# Minibinder variants against a uracil-DNA glycosylase-like protein

The target was a uracil-DNA glycosylase-like domain-containing protein from Pseudomonadota.

Target sequence: MSMTREDVLRELELLPVWTLRAPILMPPIAEMTQPALVATLEDAVTEKAVIETPQAAISHAVLVISDDKKWAFVLPEQLTGQAADLINNILRALHINKTQTSQTQQLAQDIASLNAGVIVAMGEVIAQQLLATTESLESLRGKVHLINGQQLIATYHPNELLQHLPNKAKTWDDLCNALAAISN

Starting binder: SPEIDEIIDGLADFFAGMSSMSDEAFEIFWSHVRSIAADDSEEARRRYRRRLRRKLYAAMGLPPQ

A model of the two together, with the target as the first chain:
């Protein structure tokens, strides 16, 4: 039987430090290979950024808009499977009962005319595109941004939530900031 | 109430794959639920936290507790 202090606290609901049981054995190993690849990729990223300056304006984004127009979720592509399930579960958890989904070819124009209570940009690329910035998602999260007089919250792409479960808690924090933004 | 049950189920399903939710994440969730719930007492808060925890454990295949 496990004798670790964390196992005992978990059974008694006294676990103030929230550590996930499943990831203990896996995450640290992958970090050992970062330095060599980063140097090579930085050159590619710089070249890519220069070449693809207009890429942001052409994205075929998907808008999920609540019927009361308070919420607008912006996704860089149509989601299927588990990623689509995550979005549906977010809508249920936020008590968003009715939405309309549309694809847009002119994202900046469609967002400018949206007049939403809050825009939730899901993914680093889409958030950077809407905010016209190259700042990382980690720098953009945790803030209420303004775009065309509309509030915007940046968070992770649903695929990143499936691939790295702790990001679910971070996205929930971001969505709660969005809830607060709508309420004010 | 059926509305709160659906909200709890949605959050539990979203957090599937995680064994628990932080106290801070729950408090934000409770604040949201309280704006909808007729009963916002501390007893109701504890009851909903207990239900959410049980659903998270069940969704993970863990024993309730």
């Amino acid at each position: 039987m496990s004798m670790t202090r964390e196992d005992v606290l978990r059974e008694l609901e006294l676990l103030p430090v929230w550590t996930l049981r499943a990831p203990i054995l896996m995450p640290p190993i992958a970090e050992m290979t970062q330095p060599a690849l980063v140097a090579t990729l930085e050159d590619a990223v710089t070249e890519k950024a220069v070449i693809e300056t207009p890429q942001a304006a052409i994205s075929h984004a998907v808008l999920v808009i609540s019927d009361d127009k308070k919420w607008a979720f912006v996704l860089p592509e149509q989601l299927t499977g588990q990623a689509a399930d995550l979005i549906n579960n977010i809508l249920r958890a936020l008590h968003i009962n009715k939405t309309q989904t549309s694809q847009t070819q002119q994202l900046a124009q469609d967002i400018a005319s949206l007049n939403a209570g809050v825009i939730v940009a899901m993914g680093e690329v889409i958030a950077q595109q809407l905010l016209a910035t190259t700042e990382s998602l980690e720098s953009l999260r945790g803030k209420v941004h303004l775009i065309n007089g509309q509030q915007l919250i940046a968070t992770y792409h649903p695929n990143e939530l499936l691939q790295h479960l702790p990001n679910k808690a971070k996205t929930w924090d971001d969505l709660c900031n969005a809830l607060a933004a709508i309420s004010n | 109430s059926p509305e709160i049950d659906e909200i709890i189920d949605g959050l539990a399903d979203f957090f599937a794959g995680m064994s628990s939710m932080s106290d801070e994440a729950f408090e934000i969730f409770w604040s949201h639920v309280r704006s909808i719930a007729a009963d916002d007492s501390e007893e109701a808060r504890r009851r909903y936290r207990r239900r959410l925890r049980r659903k998270l454990y069940a969704a993970m295949g863990l024993p309730p507790q």

Every structure and outcome described here was computed, and none came from a measurement.

1. The swap I7R, in the binder's first helix, was predicted to weaken binding, so the starting design remained the parent. Arginine lay against target A93 and H95 as isoleucine had, but the binder moved. Binder H32 gained a hydrogen bond and packing with target W172, while binder L11, F14 and M18 lost touch with target A93, T171 and K168, respectively. A long, charged side chain probably fitted here less well than a compact hydrophobic one.

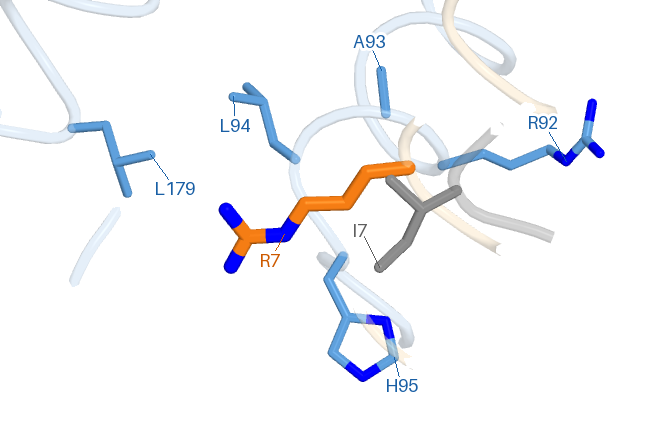
I7R near target A93 and H95, with the old side chain in gray, the new one in orange and target residues in blue. Throughout, dashed lines are the polar contacts of just the one model drawn; the discussion ignores those that don't recur across predictions.

2. With D13N, also in the first helix, predicted affinity was essentially unchanged, and the parent was kept. The binder shifted, and the neutral amide still rested on target N89 but gave up aspartate's salt bridge to target R92. That charge pair appeared dispensable.

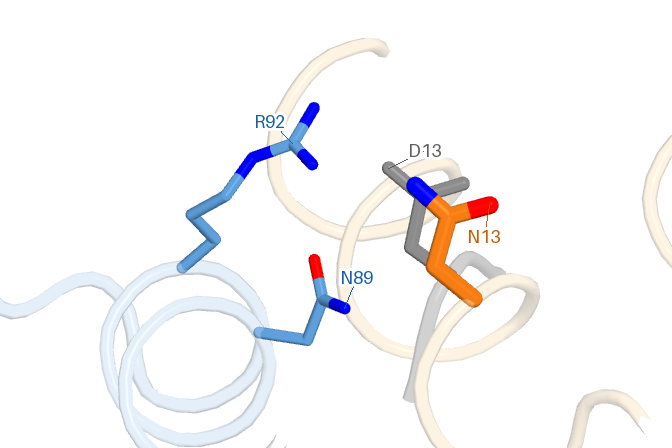
D13N beside target N89 and R92.

3. E3H, near the binder's amino terminus, made no clear difference to predicted binding and was not retained. Glutamate had leaned on target H95, whereas histidine found no lasting partner as the binder repositioned, suggesting that the contact contributed little.

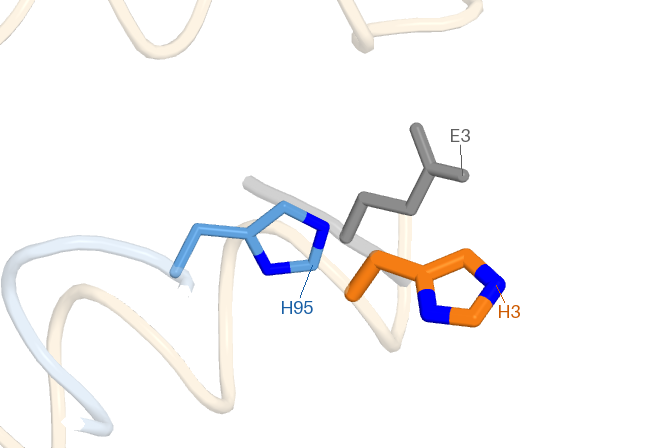
E3H and target H95.

4. The modelled interface improved with I28R, in the second helix, and this variant became the parent. In an adjusted pose, arginine preserved isoleucine's packing against target C176 and added a hydrogen bond to target N177. Its aliphatic stem and polar tip plausibly suited a spot where nonpolar and polar surfaces met.

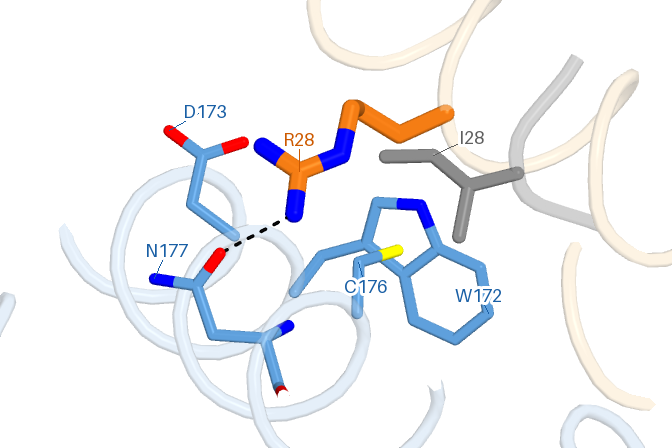
I28R with target W172, D173, C176 and N177.

5. Combining D9S and F15V in the first helix was expected to reduce affinity sharply, and both were dropped. In the parent, D9 only grazed target R92, while F15 lay against target K168, A169 and W172. The variant could not be placed reliably on the target. Valine may have been too small to replace the aromatic ring, but neither swap was tested alone.

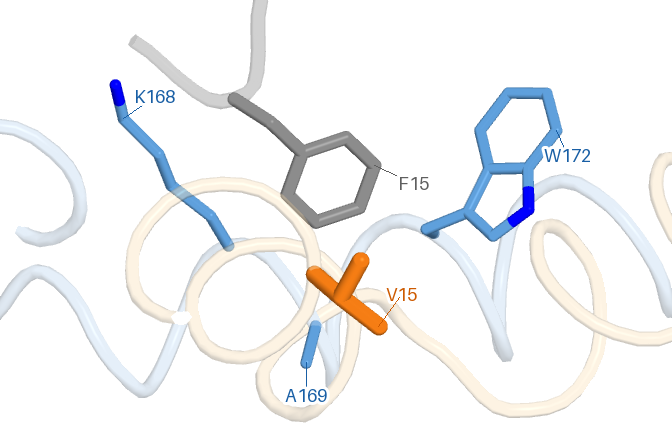
F15V near target K168, A169 and W172, with variant and parent superimposed.

6. Predicted affinity decreased greatly with F14Y, and the parent stood. The first-helix phenylalanine had nestled among target L86, I90, L161, K168 and T171, with a backbone hydrogen bond to K168. Tyrosine added only a hydroxyl, yet no dependable binding arrangement emerged. This largely hydrophobic pocket probably had little tolerance for extra bulk or a buried polar group.

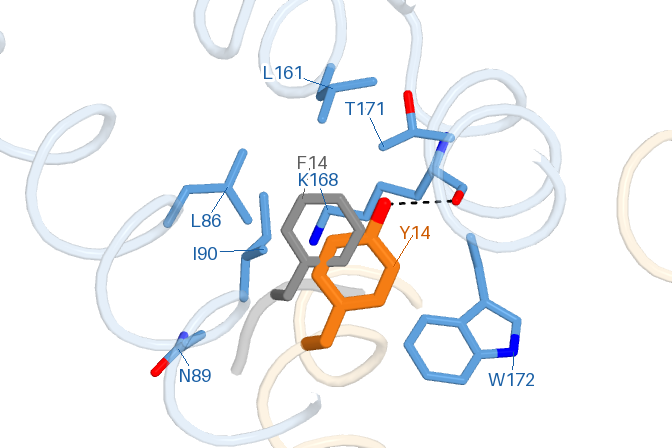
F14Y among target L86, I90, L161, K168 and T171.

7. F14E together with H32Y was predicted to weaken binding severely and was discarded. The parent's H32, in the second helix, had hydrogen-bonded to the backbone of target A93 and touched target L94 and L179. The variant's position on the target was uncertain. Burying a carboxylate in the pocket that held F14 was a likely penalty, although the larger ring at binder position 32 could also have contributed.

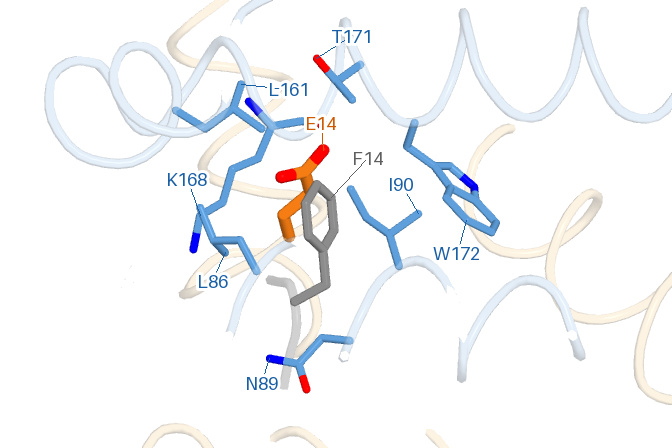
F14E among target L86, I90, L161 and K168, with variant and parent superimposed.

8. When F14Q was paired with E42Y, the modelled interface deteriorated drastically, and neither was kept. Binder E42, in the third helix, had made no persistent target contact, and the variant gave no trustworthy pose. Suspicion therefore fell on the polar glutamine at position 14, in line with the other swaps there, though its effect was not isolated.

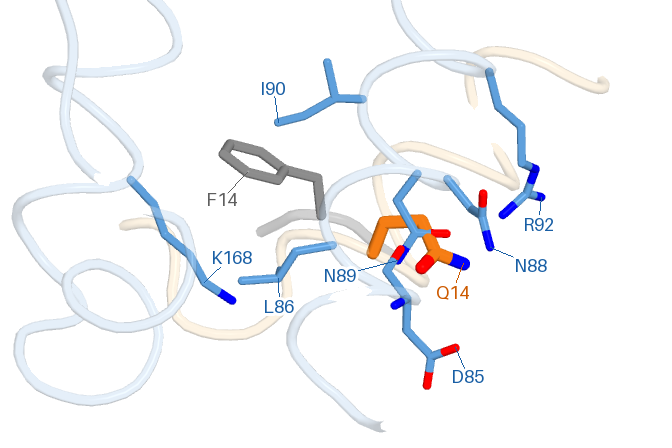
F14Q near target L86, N89, I90 and K168, with variant and parent superimposed.

9. D9K alone was expected to reduce affinity by a wide margin, leaving the parent in place. Aspartate had merely brushed target R92, yet with lysine the binder had no well-defined placement. Repulsion from that arginine was possible, and both variants lacking D9 fared badly, but so faint a contact did not explain so large an effect.

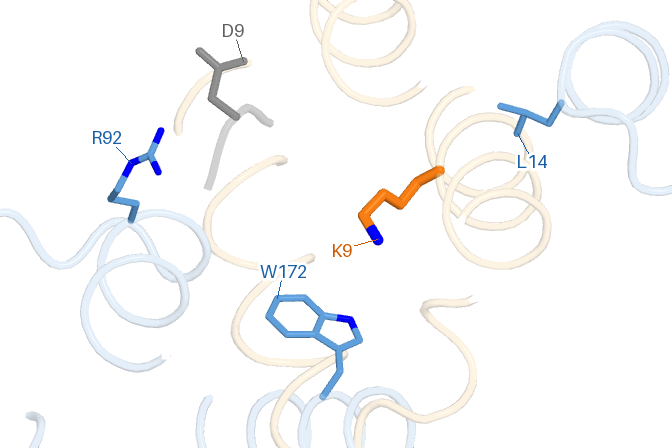
D9K with target L14, R92 and W172, with variant and parent superimposed.

10. A25Q, in the second helix, was predicted to strengthen binding and joined I28R in the parent. Alanine had offered only a backbone hydrogen bond to target W172. As the binder resettled, glutamine instead hydrogen-bonded to target D173 and the backbone of target A169. The longer side chain presumably helped by reaching partners that a methyl group could not.

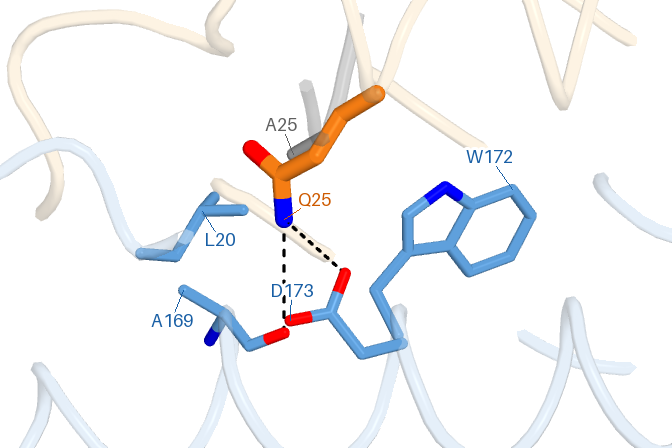
A25Q near target A169, W172 and D173, with variant and parent superimposed.

11. Predicted affinity increased with S19P and E24T, and both were carried forward. Neither position, in the binder's loop and second helix respectively, held a stable target contact before or after. The pose changed, separating binder F15 from target A169 and binder M18 from target L165, so the contacts did not account for the gain. Proline may have stiffened the loop, but the credit could not be assigned to either swap.

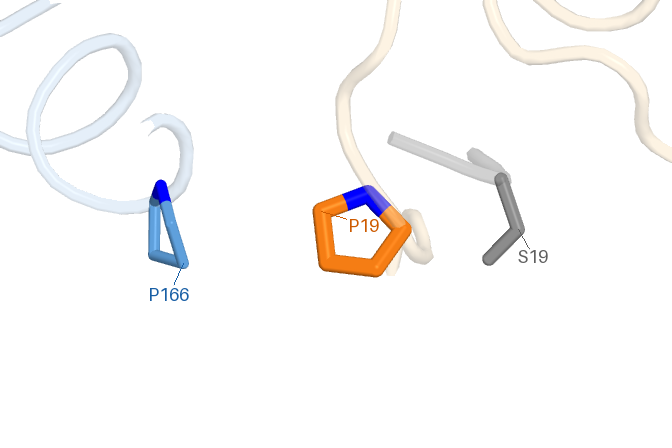
S19P near target P166, with variant and parent superimposed.

12. The variant bearing G17L and H32L was predicted to weaken binding substantially and was set aside. Binder loop position 17 skimmed target L165 with either residue. In a shifted pose, L32 packed against target W172 and L179 but lacked histidine's hydrogen bond to the target A93 backbone. Losing that bond, the backbone freedom of glycine, or both could have been responsible.

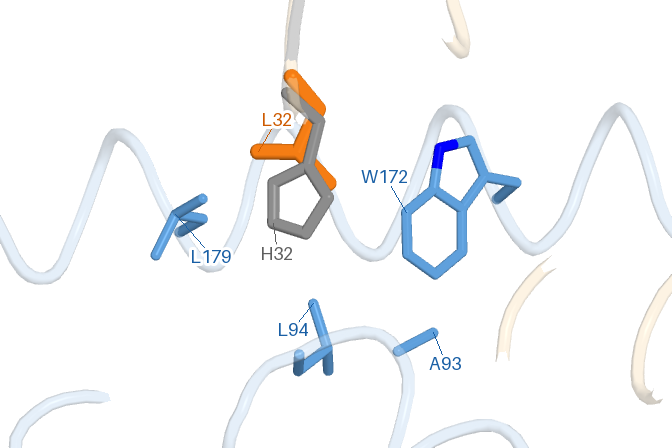
H32L with target A93, L94, W172 and L179.

13. F29V, in the second helix, was expected to enhance affinity and entered the parent. Valine maintained phenylalanine's contact with target W172. Elsewhere, binder F14 gained packing against target T171, and binder M18 and Q25 against target A169. The smaller hydrophobic side chain may have let the surrounding surfaces fit more closely.

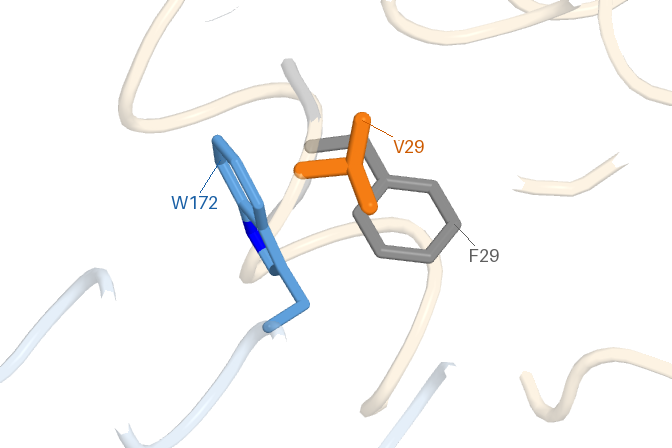
F29V beside target W172.

14. E6L with R28V left predicted affinity about level, so the parent was retained. Binder E6 had formed a salt bridge with target R92. Binder R28 had formed one with target D173, along with packing on C176 and a backbone hydrogen bond to W172. The replacements made only glancing contact with those residues, and binder V29 lost its packing on target W172. The contacts did not explain this tolerance, which suggested that arginine at position 28 was not essential in this setting.

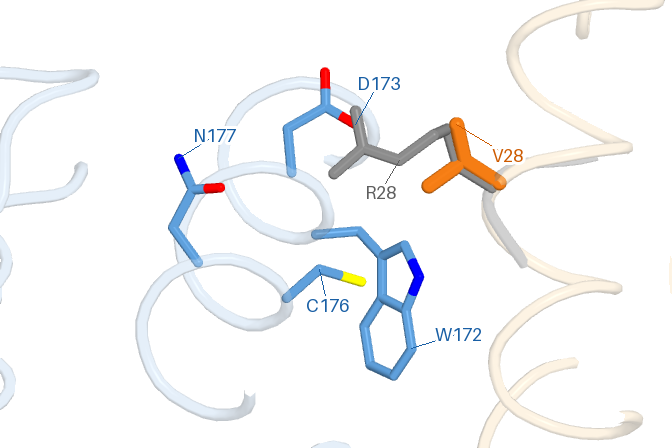
R28V with target W172, D173, C176 and N177.

15. The modelled interface was about as good with D13E as without, and the swap was not adopted. Glutamate stayed against target N89 but, despite its charge, lost the salt bridge to target R92. As with D13N, that bridge seemed to matter little.

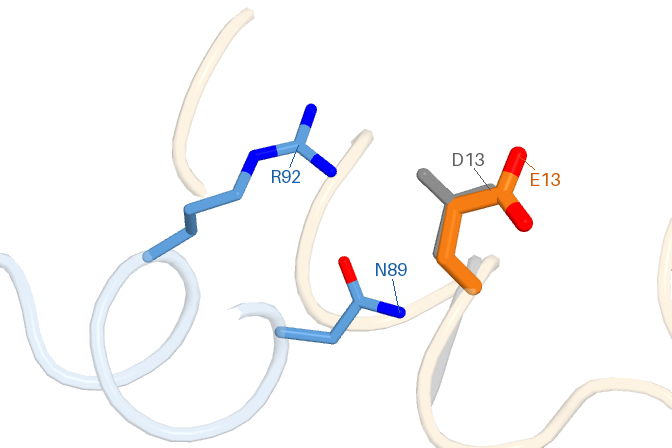
D13E beside target N89 and R92.

16. A16S, in the binder's loop, had no appreciable effect on expected affinity and was left out. Both residues hydrogen-bonded to target K168 through the backbone, which probably explained why the added hydroxyl made little difference.

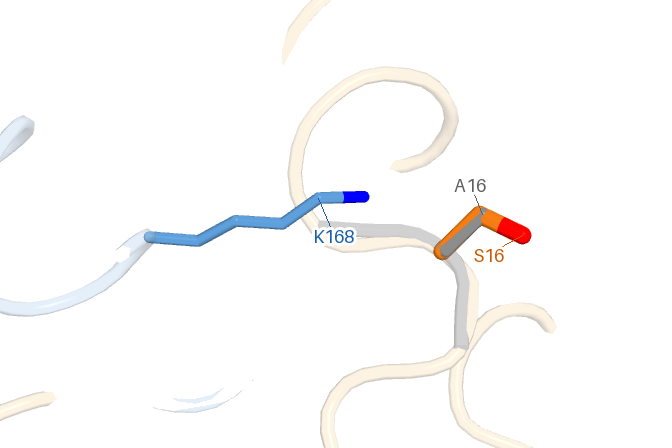
A16S next to target K168.

The best design was variant 13, which carried S19P, E24T, A25Q, I28R and F29V. Its interface was modelled with confidence, and its predicted binding was far better than that of the start.

Final binder: SPEIDEIIDGLADFFAGMPSMSDTQFERVWSHVRSIAADDSEEARRRYRRRLRRKLYAAMGLPPQ

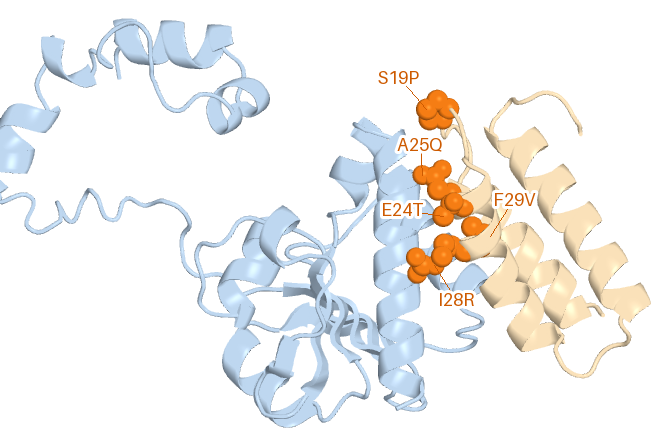
The final complex, with the target in pale blue, the binder in pale orange and side chains that differ from the start as orange spheres.

Overall, the predictions favored a hydrophobic face on the binder's first helix. F14 filled the pocket around target L86, I90 and L161, I7 lay against target A93 and H95, and L11 and F15 covered target W172. In the binder's loop, the backbone at position 16 held target K168 with either alanine or serine, while M18 and, in the final model, P19 rested on target P166.

On the second helix, the predictions preferred valine to phenylalanine at 29 and favored long polar side chains at 25 and 28, although valine at 28 was tolerated alongside E6L. Their partners varied between models: Q25 ended up simply packed against target A169, and R28 paired with target D173. H32 supplied a hydrogen bond to the target backbone and looked worth keeping, though it was never changed alone.

Binder positions 3, 6 and 13 accepted the swaps tried with little predicted change. The predictions argued against polar or charged replacements for F14 and positive charge at 7 or 9. Less certainly, because the evidence came from paired swaps, they also argued against shrinking F15 or replacing G17.